Mutating a nanobody against the response regulator CheY

The surface that the nanobody covered on CheY, a bacterial chemotaxis protein, consisted of two helices near the C-terminus, the strand between them and the adjoining loops. All structures and binding outcomes described here were predicted by a model, and none was measured.

Target sequence: MAKIMIIDDSLVARMSLKACIPKDAGHEIKEGNDGSVAIELYPTFQPDVTFMDLTMPGVDGMAALAEIRKLDPTARVIILTADIQTRTIERVMELGAFGLLKKPPVKDAVQAELNKALATEKQ

Starting nanobody: QVQLQESGGGLVQAGGSLRLSCAASGSISSLNSLGWYRQAPGKQRELVAVIEGGGLRYADSVKGRFTISRDNAKNTVYLQMDSLRPEDTAVYYCNAIKMGPSIFFYWGQGTQVTVSS

Co-folded model of the target and the binder:
């Protein structure tokens, strides 16, 4: 049982990602539609794992990742992106992302990253 | 699936040299990217050097002083660090990326490099 935050400006994308998360595990899920919602929700919801889209209007996923990592240096943010260029991946890793998933995400990959994030001790 | 283990860190005087090694538990020839990152206390983690496809890239702060290399037969990545400066003091992390249907990051546990003046 964990608290999971899902941030993407597309309702369809959020629905697709939720469908990859085991329903019978009793996870509490909160959603947001942009990076500013993610930053506002983070301290009150205190998610164990955050799934974050990179490309959003307003506060994008990179900016939100950076702010969340400032708020909580142990935050576990899994980035979702269609942009798999190495420079993008390197920047995400420099900002301290826990992991990265290629859009559209597949169920097995989502579950593997989620399980890894929940099993690894925070530092 | 790939586990990475760094070695070769330590204390060295400014102007000195160190060679970091990163041993992989599996073949490194199939990995899309092999690299080194570093993180100093209170700083954000930063890319130091990377091998990607047929090319090498270095952070501007280390160009001409650091050399990344690999030995596919030994499944090992190296970072030769010359002309070390106190600002190079950090924990150095080996990193690898495998791209496929999923994108896998592999990280070592890090090795401390301390450069004294």
């Amino acid at each position: 049982m964990a608290k999971i935050m899902i941030i993407d400006d597309s309702l369809v994308a959020r629905m697709s990602l939720k469908a990859c998360i085991p329903k019978d595990a009793g996870h509490e899920i909160k959603e947001g539609n942009d990076g500013s919602v993610a930053i506002e929700l983070y301290p009150t919801f205190q998610p164990d794992v955050t799934f974050m889209d990179l490309t959003m209007p307003g506060v994008d996923g990179m900016a939100a990742l950076a702010e969340i990592r400032k708020l909580d240096p142990t935050a576990r943010v899994i980035i979702l992106t269609a942009d798999i260029q190495t420079r993008t991946i390197e920047r995400v890793m420099e900002l301290g992302a826990f992991g990265l998933l290629k859009k559209p995400p597949v169920k097995d990959a989502v579950q593997a990253e989620l399980n890894k994030a929940l099993a690894t001790e925070k530092q | 699936q790939v586990q990475l283990q760094e070695s070769g860190g330590g204390l060295v005087q400014a102007g000195g040299s160190l060679r970091l090694s990163c041993a992989a538990s599996g073949s490194i020839s199939s990995l899309n990217s092999l690299g080194w990152y570093r993180q100093a206390p209170g700083k954000q983690r930063e890319l130091v050097a990377v091998i990607e496809g047929g090319g090498l890239r270095y952070a501007d702060s280390v160009k001409g002083r650091f050399t990344i290399s690999r030995d596919n037969a030994k499944n090992t990545v190296y970072l030769q660090m010359d002309s070390l400066r106190p600002e190079d003091t950090a924990v150095y992390y080996c990193n690898a990326i495998k791209m496929g249907p999923s994108i896998f990051f592999y990280w070592g546990q890090g090795t401390q490099v301390t450069v004294s003046s």

Residues are numbered sequentially along each chain, not by an antibody scheme. Mutations are always in the binder, and each mutant was built on the best design so far and compared with it.

1. The first mutant was I103N/F105L, in the CDR3 loop. I103 had rested on target I84 and L100, and F105 on target I89, M93, G99 and L100. The pair was expected to hurt badly and was dropped. The model could not place the mutant with confidence. Burying a polar amide and removing an aromatic ring could each be costly on so nonpolar a patch, but this mutant did not separate the two.

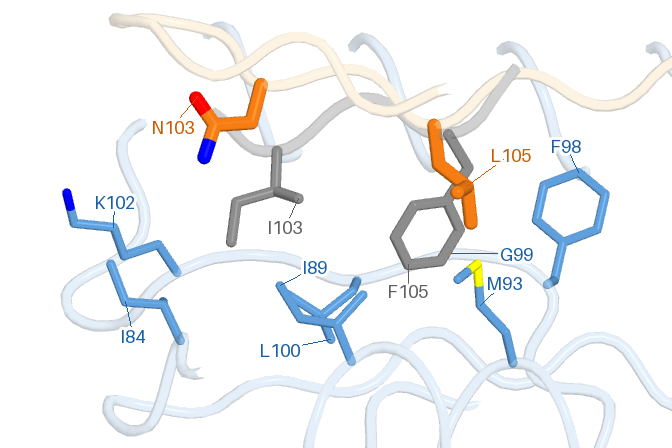
I103N/F105L overlaid on the starting pose near target I84, I89, M93 and L100, with old side chains gray, new ones orange and target residues blue. These views use one predicted model apiece and draw its polar contacts as dashes; only those that persist from model to model count as bonds in the text.

2. M99L/G100K/S102L also altered CDR3. M99 had lain against target I84 and I89, G100 had no lasting contact, and S102 grazed target A109. The score was essentially unchanged, and the starting design stayed. L102 settled on A109, L99 only brushed I89, and K100 found no partner. A gain at one position may have offset a loss at another.

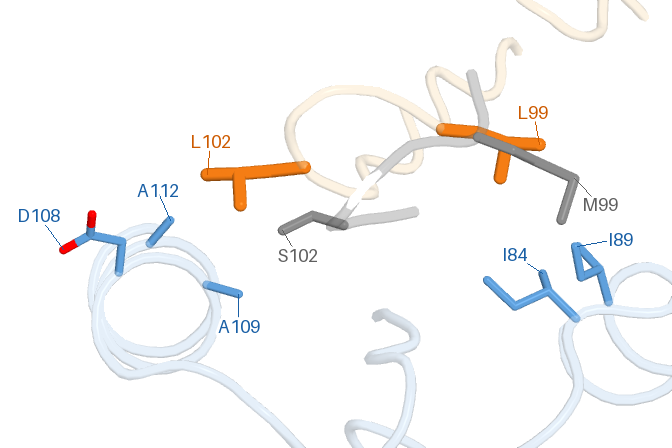
M99L and S102L near target I84, I89 and A109.

3. S102A removed just the hydroxyl from the serine beside target A109. This mutant was far superior by the score and became the best design so far. A102 fitted against A109 and E113 in the target helix. Its neighbours gained contacts too: the I103 backbone hydrogen-bonded to target E113, F104 met target K116, and F105 reached target A97. A methyl group can be buried without the cost of stripping water from a hydroxyl, which probably let the loop sit more snugly.

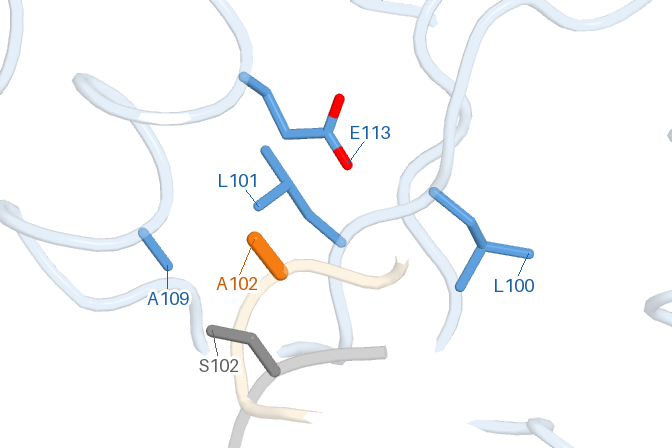
S102A with target L100, L101, A109 and E113.

4. I103L moved the branch point of a side chain that touched target I84 and L100. The backbone there was hydrogen-bonded to the L100 backbone and to target E113. The mutation was expected neither to help nor to hurt, and was not kept. Leucine exchanged I84 for I89 and lost the E113 bond, but retained both interactions with L100. Either aliphatic shape seemed acceptable.

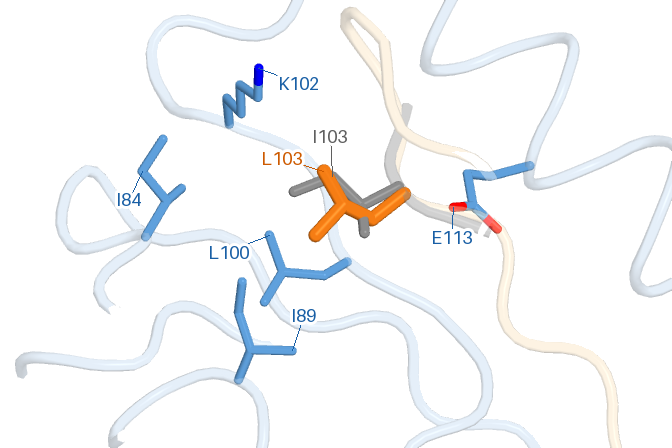
I103L among target I84, I89, L100 and E113.

5. P101W/F105Y enlarged two CDR3 residues. P101 had lightly touched target L101, K102, V106 and A109. F105 was by now surrounded by target I89, V92, M93 and A97 to L100, and its backbone bonded to target K116. By the score the mutant was far inferior, and it was discarded. No reliable pose emerged. The tyrosine hydroxyl may have been unwelcome in a nonpolar pocket, or the tryptophan too bulky.

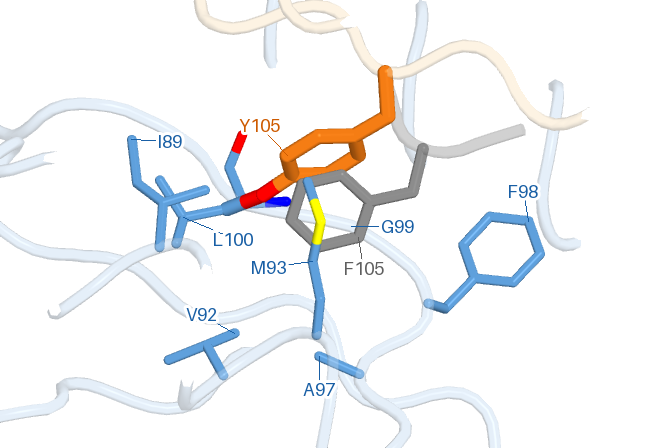
F105Y with target I89, V92, M93 and A97 to L100.

6. F105L, on its own, put leucine into that same pocket between the target's helix and strand. It was expected to hurt severely and was not adopted. Leucine touched only M93 and G99. Binder A102 came away from target A109 and E113, and I103 lost its backbone bond to target L100. The ring apparently both filled the pocket and held the loop in place, so its loss could have sufficed to explain the first mutant.

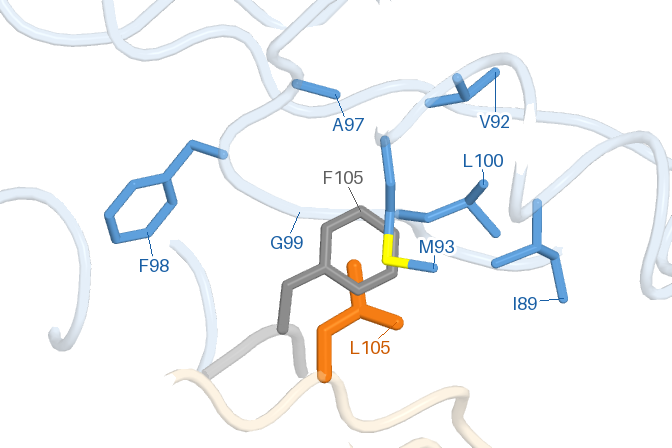
F105L with target I89, V92, M93 and A97 to L100.

7. E52F/N95T/Y106M spanned two loops. E52, in CDR2, had hydrogen-bonded to target T86 while lying near the like charge of target E90. In CDR3, N95 had skimmed target M93 and Y106 had leaned on target K116. The combination proved far inferior by the score and was set aside. F52 lay on T86 and I89, and T95 on M93, but M106 had no stable partner. Binder A102 and F104 lost target A109 and A112, respectively. New packing on one helix seemingly failed to repay the loosening on the other, though no single mutation could be blamed.

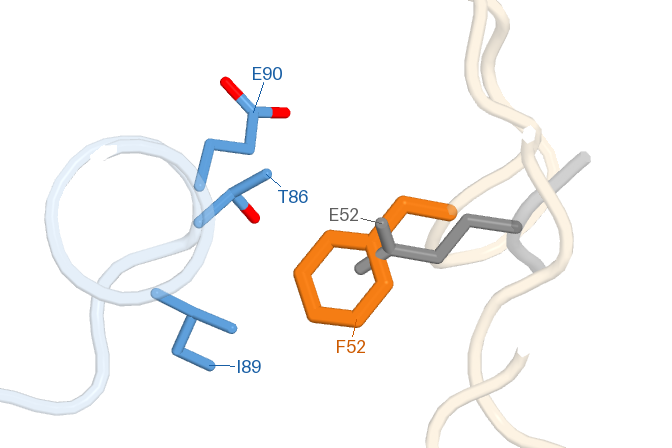
E52F beside target T86, I89 and E90.

8. F104R replaced a CDR3 ring that lay across target A112, E113 and K116. The prediction was that it would hurt, so phenylalanine stayed. Arginine formed no lasting contact, even with acidic E113 nearby, and binder A102 lost target A109. This helix face probably suited a flat nonpolar group better than a flexible cation, which K116 might also repel.

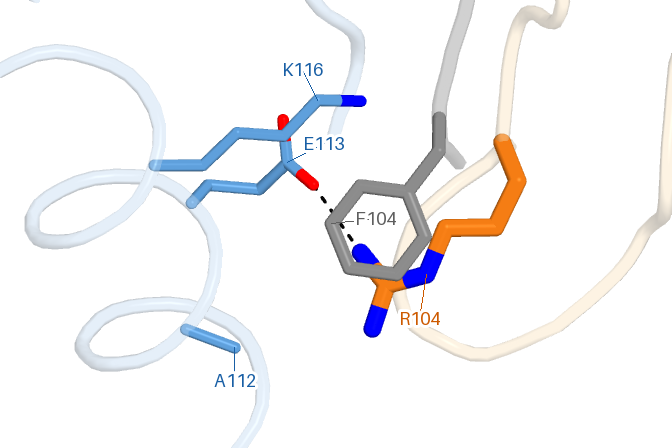
F104R near target A112, E113 and K116.

9. Y106R changed the tyrosine whose only partner was target K116. The mutant, far inferior by the score, was dropped. R106 made no consistent contact, and the binder again lost its packing on target A109 and its bond to E113. An aromatic ring can lie along a lysine's hydrocarbon chain, whereas arginine brings a like charge. Since methionine had also failed to hold K116, the missing ring may have mattered as much as the charge.

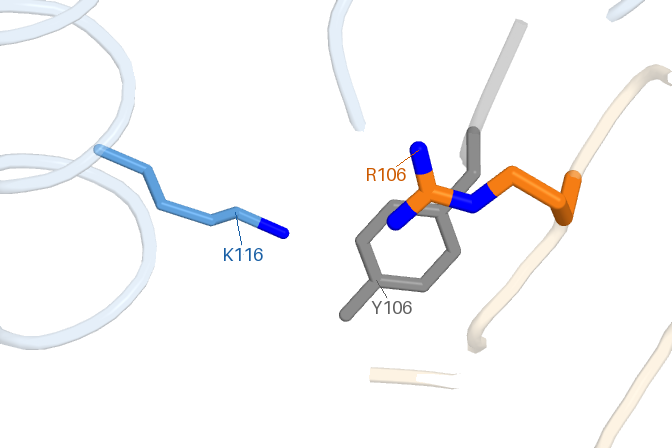
Y106R beside target K116.

10. N95G/P101Q altered two light contacts, N95 with target M93 and P101 with target L101, K102, V106 and A109. The score was about level, and the best design so far stood. Both new residues grazed the same partners as before. Binder hydrogen bonds to target T86 and E113 disappeared, suggesting that neither was essential.

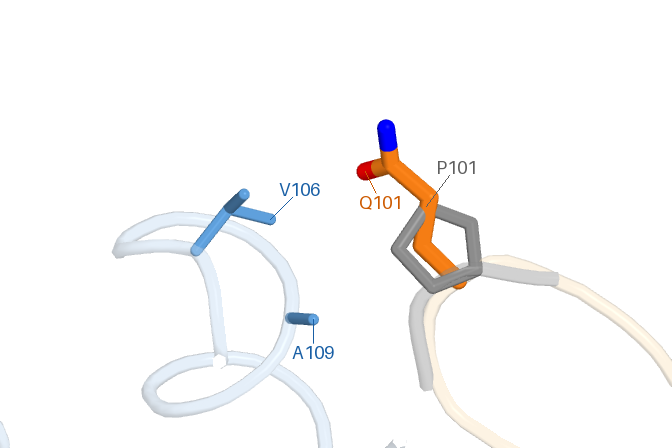
P101Q near target V106 and A109.

11. F105V/Y106M exchanged the ring in the pocket beside target M93 and the ring on target K116. Together the mutations were expected to hurt greatly, and neither was carried forward. The model found no dependable pose. Valine is smaller even than leucine and would probably leave the pocket underfilled, although M106 may have contributed.

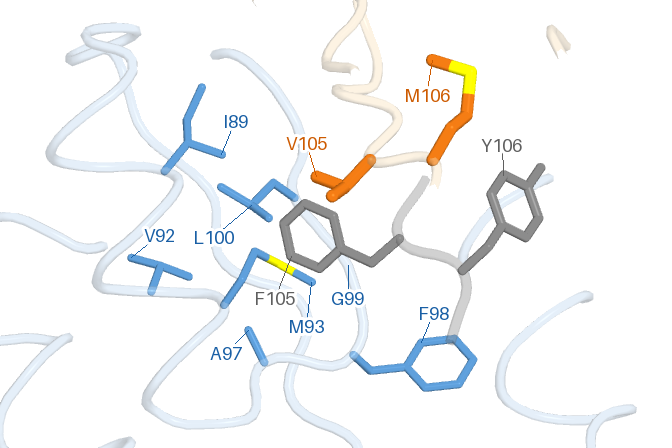
F105V/Y106M with target I89, V92, M93 and A97 to L100.

12. In R57M/P101I, the CDR2 arginine had formed a salt bridge with target E90, and the proline had made its light contacts around target V106 and A109. This mutant was inferior by the score and was not retained. M57 merely brushed E90, binder E52 lost its bond to target T86, and I101 pressed on target D108 and A109. The lost ion pair was a plausible cause, but it was not tested alone.

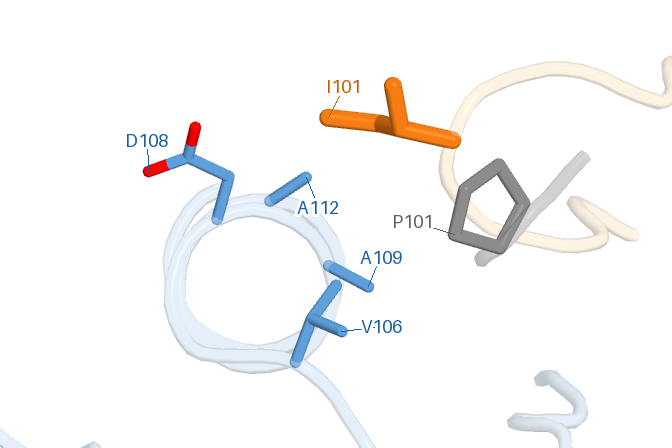
P101I with target V106, D108, A109 and A112.

13. G55S/M99R/P101E introduced three polar residues. G55, in CDR2, had no regular partner, M99 rested on target I89, and P101 skirted target V106 and its neighbours. The set was expected to help, and all three mutations entered the best design so far. R99 hydrogen-bonded to the backbone of target I84, E101 lay against V106, and S55 stayed free. The bonds to target T86 and E113 were lost. Arginine is a good donor to exposed carbonyls, which may have contributed, but the credit could not be divided.

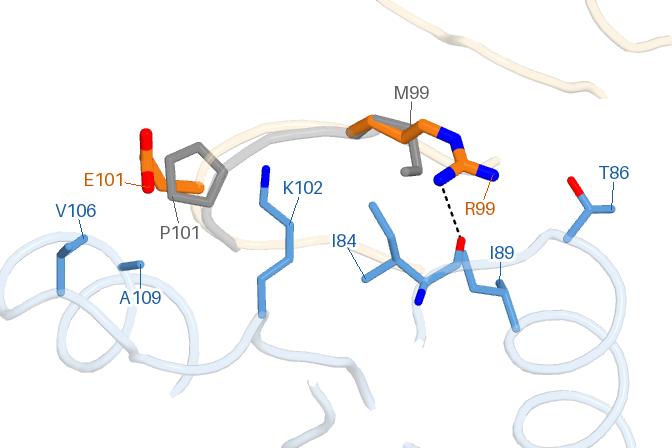
M99R and P101E with target I84, T86, I89 and V106.

14. I97V/I103L made two conservative changes in CDR3, where I97 touched target M93 and I103 touched target I84 and L100. No real difference appeared in the score, and the pair was left out. V97 still met M93, while L103 again traded I84 for I89 and kept its backbone bond to L100. Both sites appeared to tolerate small changes in aliphatic shape.

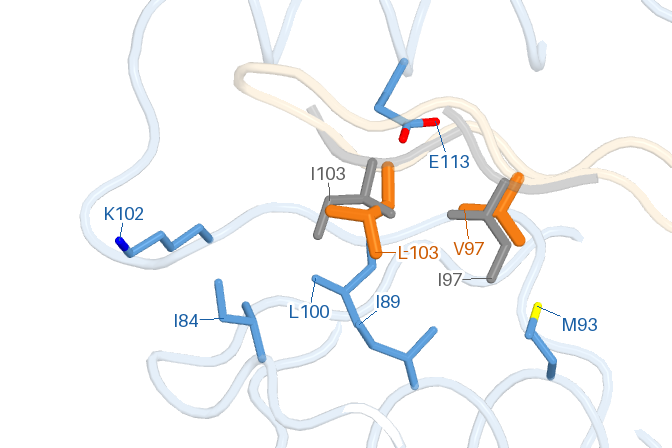
I97V/I103L with target I84, I89, M93 and L100.

15. E52N/R57Y/F105M changed a slight contact with target T86, the salt bridge to target E90 and the ring in the pocket. The result was far inferior by the score, and it was discarded. The nanobody took up a different pose, with Y57 on target P57, M105 on target I39, V59, A63 and E67, and N52 unengaged. Removing the ring and the ion pair together probably left too little to specify the original site.

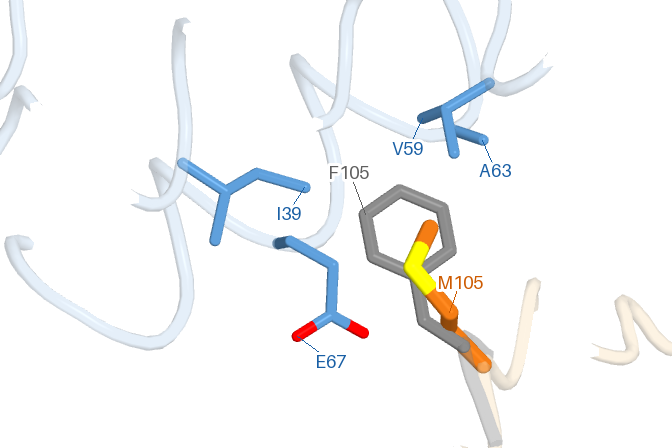
F105M near target I39, V59, A63 and E67, with the earlier binder superposed on the mutant's pose.

16. L31M/I97V combined a CDR1 position that had no lasting target contact with the isoleucine on target M93. The mutant was superior by the score and became the best design so far. M31 remained off the target and V97 stayed on M93, so the contacts did not explain the gain.

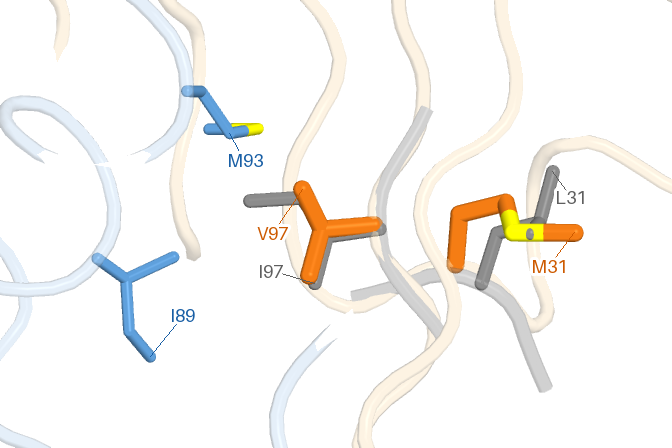
L31M/I97V with target I89 and M93.

17. R99A cut back the arginine that bonded to the backbone of target I84. This was expected to hurt, and arginine was retained. A99 made no stable contact, and binder I103 also came off I84. The long hydrogen-bond donor probably helped to secure this edge of the interface.

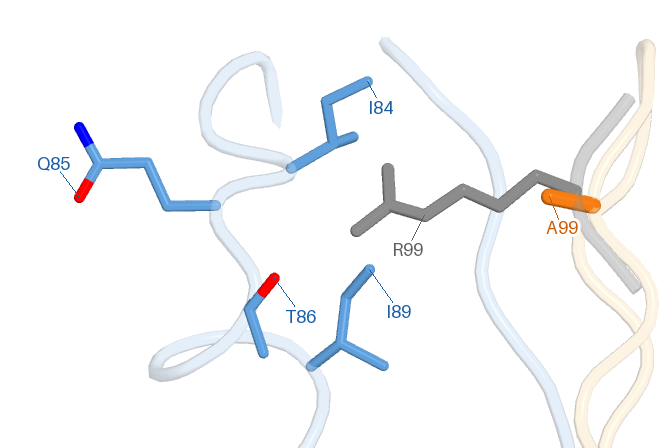
R99A near target I84, Q85, T86 and I89.

The best design overall was mutant 16, which carried L31M/G55S/I97V/M99R/P101E/S102A. It was far superior to the start by the score, and its interface was predicted with confidence.

Final nanobody: QVQLQESGGGLVQAGGSLRLSCAASGSISSMNSLGWYRQAPGKQRELVAVIEGGSLRYADSVKGRFTISRDNAKNTVYLQMDSLRPEDTAVYYCNAVKRGEAIFFYWGQGTQVTVSS

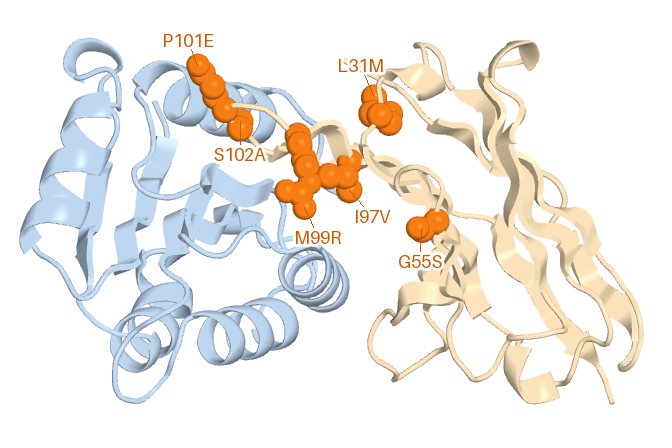
The final complex, with the target pale blue, the binder pale orange and side chains that differ from the start as orange spheres.

The predictions favored a binder that gripped this target mainly through CDR3. Phenylalanine at 105 filled the pocket formed by target I89, V92, M93 and A97 to L100. Alanine at 102 fitted against target A109 and E113, and aromatic rings at 104 and 106 covered the helix around target K116. Isoleucine or leucine served at 103, where the backbone paired with target L100, and a small aliphatic residue at 97 joined framework Y37 and W107 on target M93. At the rim, the model favored arginine over alanine at 99, facing the target I84 backbone, and, less certainly, arginine at 57 opposite target E90. Position 101 was more permissive, accepting proline, glutamine or glutamate.

The features to avoid, according to the predictions, were serine at 102, arginine at 104 or 106, and loss of the ring at 105. Every mutant that replaced F105 fared far worse, although only leucine was tested there alone.